# Editing a nanobody against a bacterial antibiotic biosynthesis monooxygenase

Target monooxygenase: MPEPLLTVVAELNAAPGKESELRDALLALIAPTRVEDGCVQYDLHESTDTPGQFVFYENWTSRDHLDRHLASPHLEAVKPRFGELLAAPPRILTYTRIG

Starting nanobody: QVQLVETGGGLVQPGGSLRLSCTASGFTVSDVFMRWVRQAPGKGLEWLSGITPSDGYTTYADSVKGRFTISRDNAKNTLYLQMNSLQPDDTAVYFCAADDPFPGGRYILGLFGAYWGQGTQVTVSS

Backbone model:
Amino acid sequence: MPEPLLTVVAELNAAPGKESELRDALLALIAPTRVEDGCVQYDLHESTDTPGQFVFYENWTSRDHLDRHLASPHLEAVKPRFGELLAAPPRILTYTRIG
Amino acid sequence: QVQLVETGGGLVQPGGSLRLSCTASGFTVSDVFMRWVRQAPGKGLEWLSGITPSDGYTTYADSVKGRFTISRDNAKNTLYLQMNSLQPDDTAVYFCAADDPFPGGRYILGLFGAYWGQGTQVTVSS
């Protein structure tokens, strides 16, 4: 039986007036992340009710792969912009699929 | 009490080398993401390098890849940055930073770390 993937739900919410800039910054993370070792899924979603509220839905082969992603140059390069683009610190939770 | 102290900065000629040290207390350096970040005069923060918890996977910004090496010594609870082939535009204050060592369901994406040292000055000039 293959080991279950590590699932990540990452919520990022734009500061008022920053919705478009945040969307573009988050979209730019997709291509470099999807070619990383251990990245099985990396999909960006925007709330249907509230524009500027985003979720990444992610699946990784291991915690070590997720940690390497979190240390990646493409993610580290965007971090200085997040202080002005986000309304609050991101909420990042991890899960193991059980169904 | 979490504390980070950088040492090893100084004046060096172009092409020279320096090794920066960051000694941690209050947590174990291999338990958290550790990073080197610099701030050149009149400029914003620039992430340089990181090392992951546990397996110690290292990453580098393109601007320093091949010239700088991050490492850690768990016995001394110390993070290092070996800097080679230094040039004048490497002149900056260099900081080490650590993520929050306490576990939780959240990661901090905007600040490079919850805890920072006071910084050490590196000046590269002829």

The site has a helical face, where target Leu70, Ala71 and Pro73 lie among charged residues, and a neighboring loop and strand spanning target Pro89 to Leu93. The nanobody's CDR1, CDR2 and framework Trp47 meet the helices, while CDR3 reaches both regions. Numbering is sequential along each chain and follows no antibody scheme.

All structures and binding outcomes here are computed, and none is measured. Each trial edits the working design, the best so far, and is compared with it.

## Trial 1: T59P/G105T

Predicted affinity after T59P/G105T stands far below that of the working design. In CDR2, Thr59 hydrogen-bonds to the backbone of target Ala71 and rests against target Ala71 and Pro73, whereas Gly105 in CDR3 has no stable contact. Proline removes the hydroxyl and constrains the backbone, a plausible cause, although the variant cannot be placed reliably on the target.

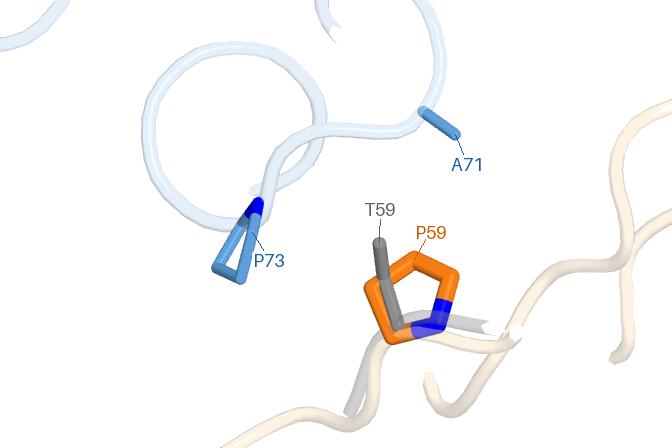
T59P beside target Ala71 and Pro73, with the old side chain gray, the new one orange and target residues blue. These views use one predicted model apiece and draw its polar contacts as dashes; the text counts only contacts that most of the models share.

## Trial 2: F33H/G105W

With F33H/G105W, modelled affinity improves. In CDR1, Phe33 lies against target Asp67, Leu70 and Ala71, and the smaller His33 keeps only the alanine. Trp105 gives CDR3 a new nonpolar contact with target Ile92, and the binder's Arg106 no longer sits near the like-charged target Arg91. Added packing or reduced repulsion may help, but neither edit is isolated. Both enter the working design.

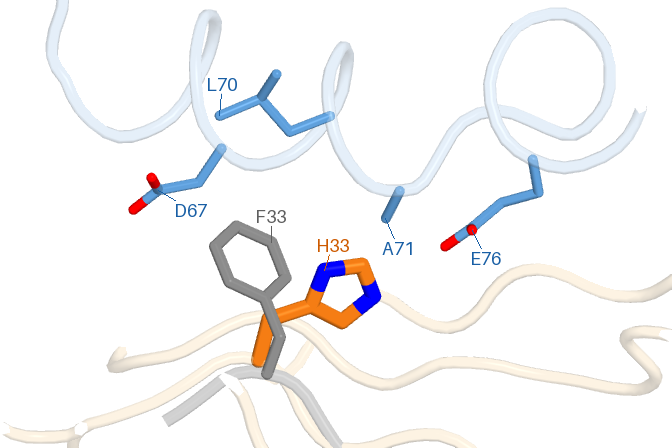
F33H with target Asp67, Leu70, Ala71 and Glu76.

## Trial 3: R35H/W105M

The computed binding outcome for R35H/W105M is a large loss. Arg35 in CDR1 forms a salt bridge with target Glu76, which the shorter, mostly neutral histidine is unlikely to preserve. Met105 also replaces the ring that meets target Ile92. No dependable model of the complex emerges, so the new contacts are unknown.

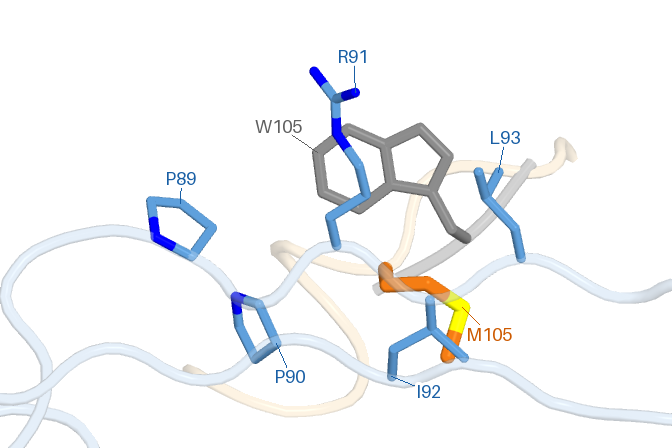
W105M laid onto the earlier design's pose, near target Pro89 to Leu93.

## Trial 4: Y107V/I108Y

Y107V/I108Y leaves the nanobody predicted to bind about as well as before. In CDR3, Val107 gives up the tyrosine's faint contacts with target Arg63 and Ile92. Ile108 rests on target Ile92, while Tyr108 only grazes target Pro90. Neither original side chain seems essential here, and the working design stays unchanged.

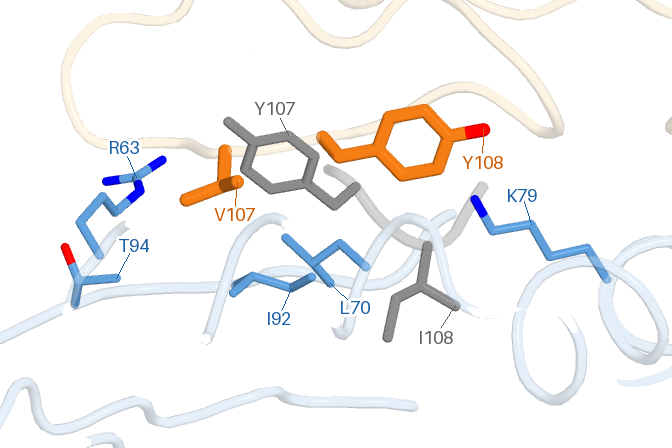
Y107V/I108Y near target Arg63, Leu70 and Ile92, with the old binder laid onto the new pose.

## Trial 5: H33G/R106V

The effect of H33G/R106V on predicted binding is detrimental. Gly33 has no side chain to maintain the contact with target Ala71. In CDR3, Arg106 brushes target Pro89, Pro90 and Ile92, and Val106 brushes only the last. Lost packing at position 33 is a reasonable explanation, though the edits are not separated.

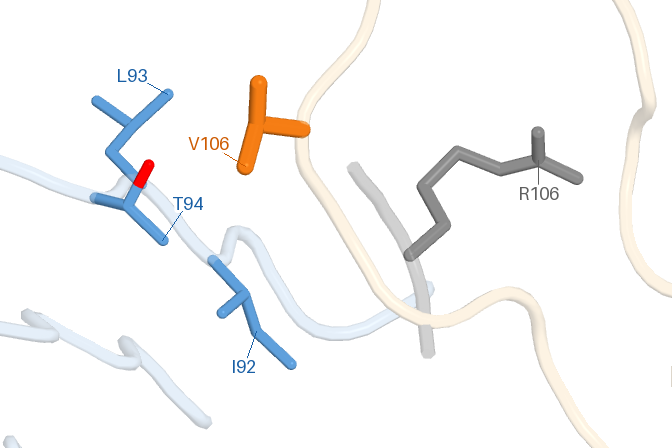
R106V near target Ile92, Leu93 and Thr94, with the old binder laid onto the new pose.

## Trial 6: T59L/W105F

Expected affinity after T59L/W105F falls far below that of the working design. Leu59 still touches target Ala71 but loses the hydrogen bond and the contact with target Pro73. Phe105 makes a backbone-to-backbone hydrogen bond with target Ile92, while the binder's Phe112 loses its packing against target Lys79. A larger nonpolar group appears to be a poor substitute for threonine's hydroxyl.

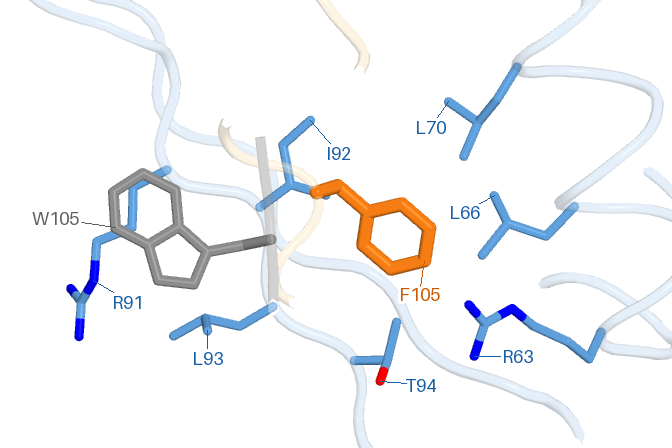
W105F with target Arg63, Leu70 and Arg91 to Thr94.

## Trial 7: W105G/I108T

With W105G/I108T, computed affinity is roughly maintained. Trp105 and Ile108 both lean on target Ile92, and neither smaller replacement keeps a stable contact. This packing seems dispensable, which cautions against crediting tryptophan alone for trial 2. The working design retains Trp105 and Ile108.

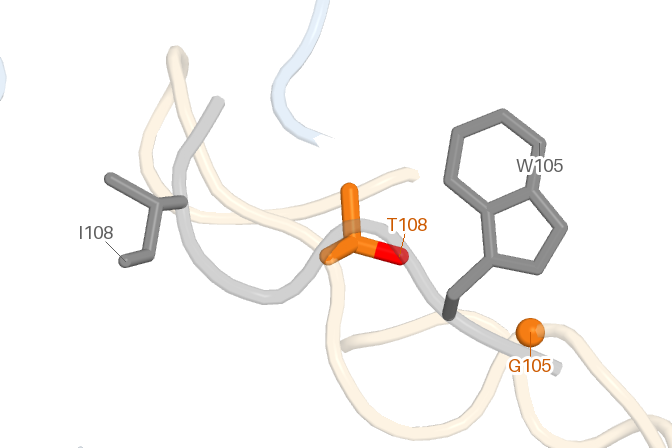
W105G/I108T with the old binder laid onto the new pose and no target residue near enough to draw.

## Trial 8: R35Q/Y107V

For R35Q/Y107V, the predicted result is a large loss of binding. Glutamine lacks the charge that pairs Arg35 with target Glu76, while valine replaces a tyrosine that only skims target Arg63 and Ile92. The variant's placement is uncertain, but Y107V is tolerated in trial 4, so suspicion falls on R35Q.

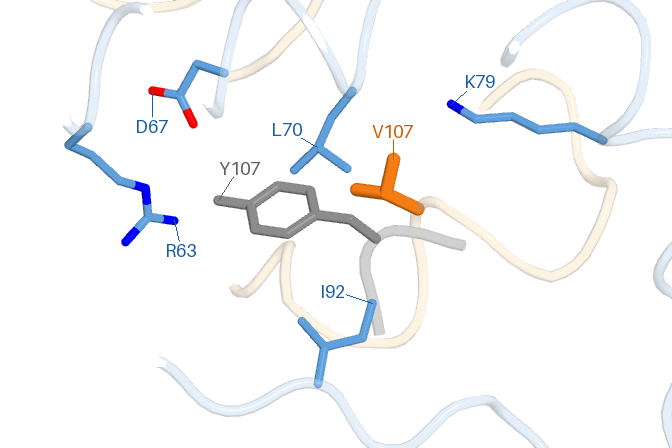
Y107V with target Arg63, Asp67, Leu70, Lys79 and Ile92.

## Trial 9: T59L/L109E

T59L/L109E is expected to make the nanobody bind far worse. Leu59 again touches target Ala71 without the hydrogen bond or the contact with target Pro73. In CDR3, Leu109 sits against target Pro90, whereas the charged Glu109 finds no lasting partner, and Phe112 again loses target Lys79. Glutamate probably suits this nonpolar spot poorly, though T59L could account for much of the loss.

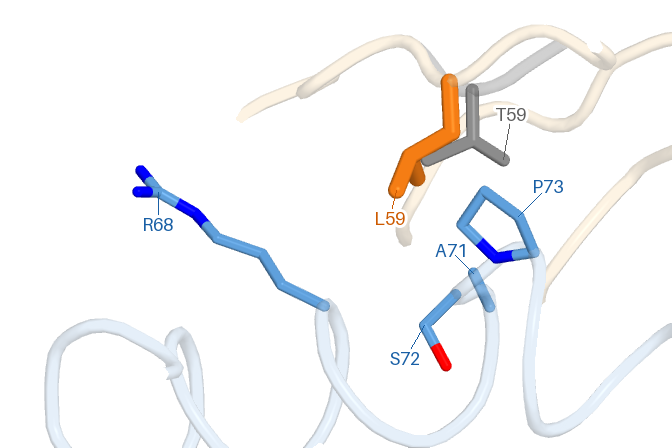
T59L with target Arg68, Ala71, Ser72 and Pro73.

## Trial 10: R35W/T52N

The modelled effect of R35W/T52N on binding is strongly detrimental. Tryptophan is bulky and cannot reproduce the salt bridge from Arg35 to target Glu76. Asparagine may also disturb the fit of CDR2's Thr52 against target Asp67 and Arg68. Without a trustworthy pose, both explanations remain inferences.

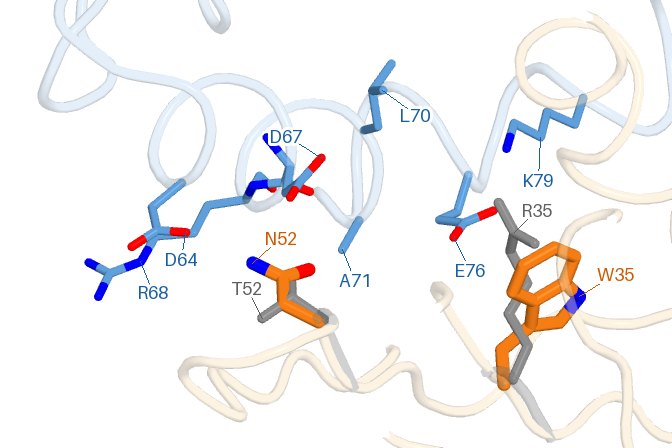
R35W/T52N laid onto the earlier design's pose, near target Asp67, Arg68, Glu76 and Lys79.

## Trial 11: D55P/R106P

Predicted affinity after D55P/R106P lies far below that of the working design. Asp55 in CDR2 forms a salt bridge with target Arg68, despite lying near the like-charged target Asp64. The binder's Arg106 only grazes target Pro89, Pro90 and Ile92. The prolines remove the bridging charge and may distort both loops, but the pose is too uncertain to tell which matters.

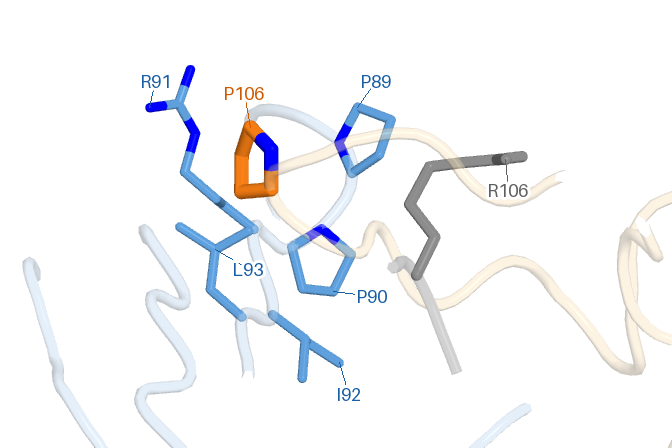
R106P laid onto the earlier design's pose, near target Pro89 to Leu93.

## Trial 12: T59L/Y107V

With T59L/Y107V, expected affinity worsens sharply. No reliable pose results, but Leu59 lacks the hydroxyl that bonds to target Ala71. Because Tyr107 makes only light contacts and valine is tolerated there in trial 4, T59L is the likelier cause.

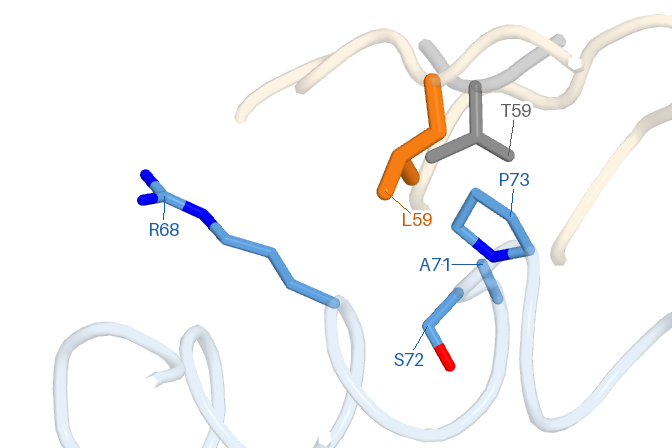
T59L beside target Arg68 and Ala71 to Pro73.

## Trial 13: W105F/Y107D

The computed binding outcome for W105F/Y107D is a loss. Phe105 does not keep tryptophan's contact with target Ile92, and Asp107 grazes target Pro89 in place of target Arg63 and Ile92. Similar contacts disappear harmlessly in trials 4 and 7, so they do not explain this result. Placing a carboxylate near nonpolar surface may carry a cost.

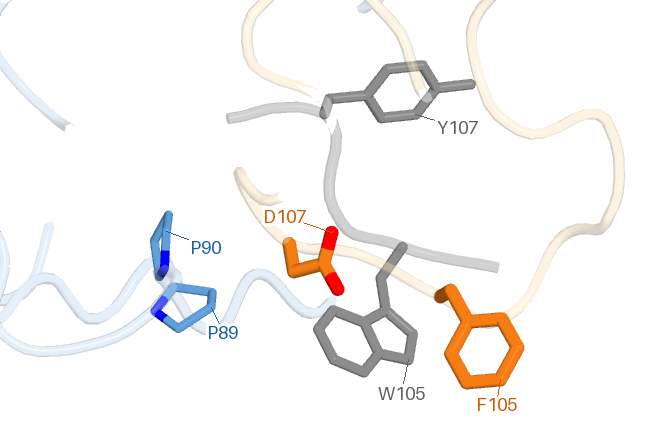
W105F/Y107D near target Pro89 and Pro90, with the old binder laid onto the new pose.

## Trial 14: H33I/S54R

H33I/S54R is predicted to make the nanobody bind better. Where His33 reaches only target Ala71, the branched, nonpolar Ile33 also meets target Asp67 and Leu70. In CDR2, Ser54 scarcely reaches target Asp64, but the long, positive Arg54 forms a salt bridge with it. The binder's Arg35 also gains a hydrogen bond to the backbone of target Leu70. Packing and charge pairing may each contribute, and both edits are carried forward.

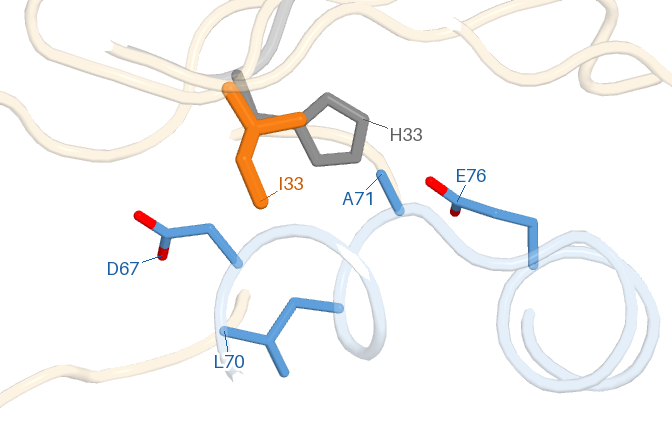
H33I with target Asp67, Leu70, Ala71 and Glu76.

## Trial 15: R106V/G110L

The effect of R106V/G110L on modelled binding is favorable. In the working design, Arg106 rests on target Leu93 but lies near the positive target Arg91, and the uncharged Val106 fits against both. Further along CDR3, Gly110 only brushes target Lys79, whereas Leu110 settles on target Pro89.

The binder's Ile108 gains contacts with target Pro89 and Arg91, and Leu109 gains a backbone-to-backbone hydrogen bond with target Pro90, although Tyr107 loses target Leu70. Less repulsion and more nonpolar surface plausibly seat the loop better. R106V also appears in the loss of trial 5, so it cannot be assumed to help alone. Both edits join the working design.

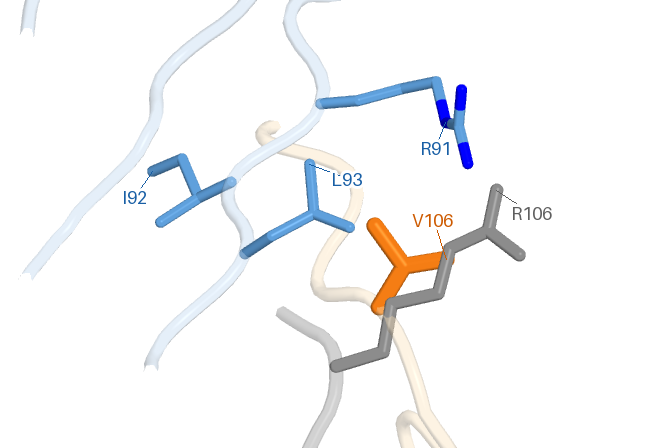
R106V with target Arg91, Ile92 and Leu93.

## Trial 16: I33P/L111I

Computed affinity after I33P/L111I stands far below that of the working design. Pro33 loses isoleucine's packing against target Asp67, Leu70 and Ala71. In CDR3, Leu111 lies against target Lys79 and hydrogen-bonds to it through its backbone, while Ile111 merely skims target Lys79 and Pro80. Hydrogen bonds from Arg35 to target Leu70 and from Tyr107 to target Ile92 also vanish, as does Val106's contact with target Arg91. Either proline's rigidity or isoleucine's branching near the backbone could unsettle the interface.

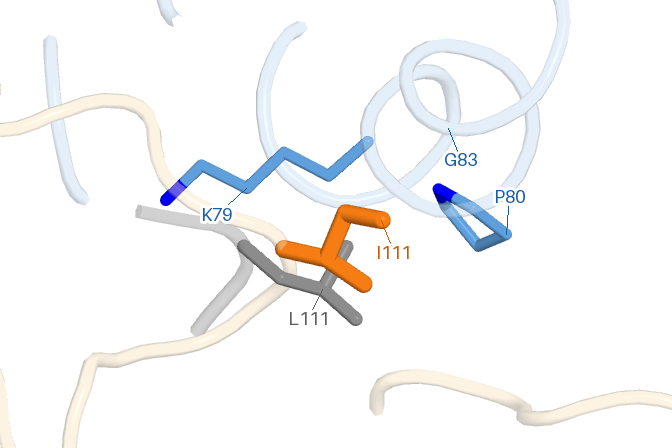
L111I with target Lys79, Pro80 and Gly83.

## The design with F33I/S54R/G105W/R106V/G110L

The best design overall comes from trial 15 and is predicted, with a confidently modelled interface, to bind far better than the start.

Final nanobody: QVQLVETGGGLVQPGGSLRLSCTASGFTVSDVIMRWVRQAPGKGLEWLSGITPRDGYTTYADSVKGRFTISRDNAKNTLYLQMNSLQPDDTAVYFCAADDPFPGWVYILLLFGAYWGQGTQVTVSS

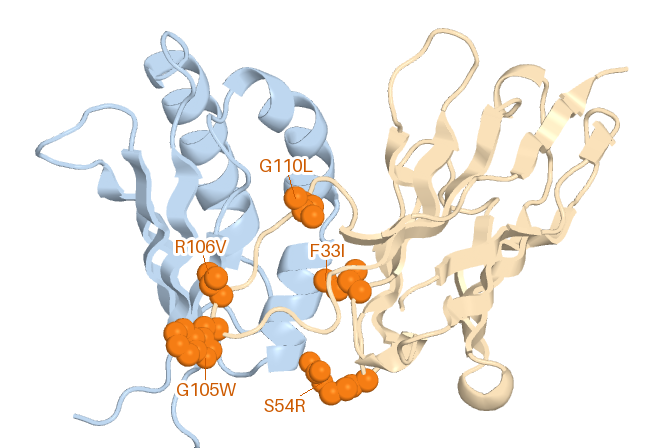
The final complex, with the target pale blue, the binder pale orange and side chains that differ from the start as orange spheres.

## What this target wants from a binder

On the helical face, the predictions favor Arg35 paired with target Glu76 and Thr59 hydrogen-bonded to target Ala71. Every variant replacing either fares far worse, though always with a second edit. They also favor a nonpolar side chain such as isoleucine at binder position 33, and complementary charges in CDR2: Arg54 for target Asp64 and Asp67, and Asp55 for target Arg68. The binder's Trp47, Thr52, Pro53, Tyr57 and Phe112 supply the surrounding packing.

In CDR3, the predictions favor uncharged, largely nonpolar residues at positions 106 to 111, covering target Lys79 and Pro89 to Leu93. The backbones of Tyr107 and Leu109 pair with those of target Ile92 and Pro90, respectively. Binder positions 105, 107 and 108 tolerate some substitutions, at least in the earlier working design.

The predictions argue against proline in the contacting loops at binder positions 33, 55, 59 and 106, glycine at 33, acidic residues at 107 or 109, and a positive charge facing target Arg91.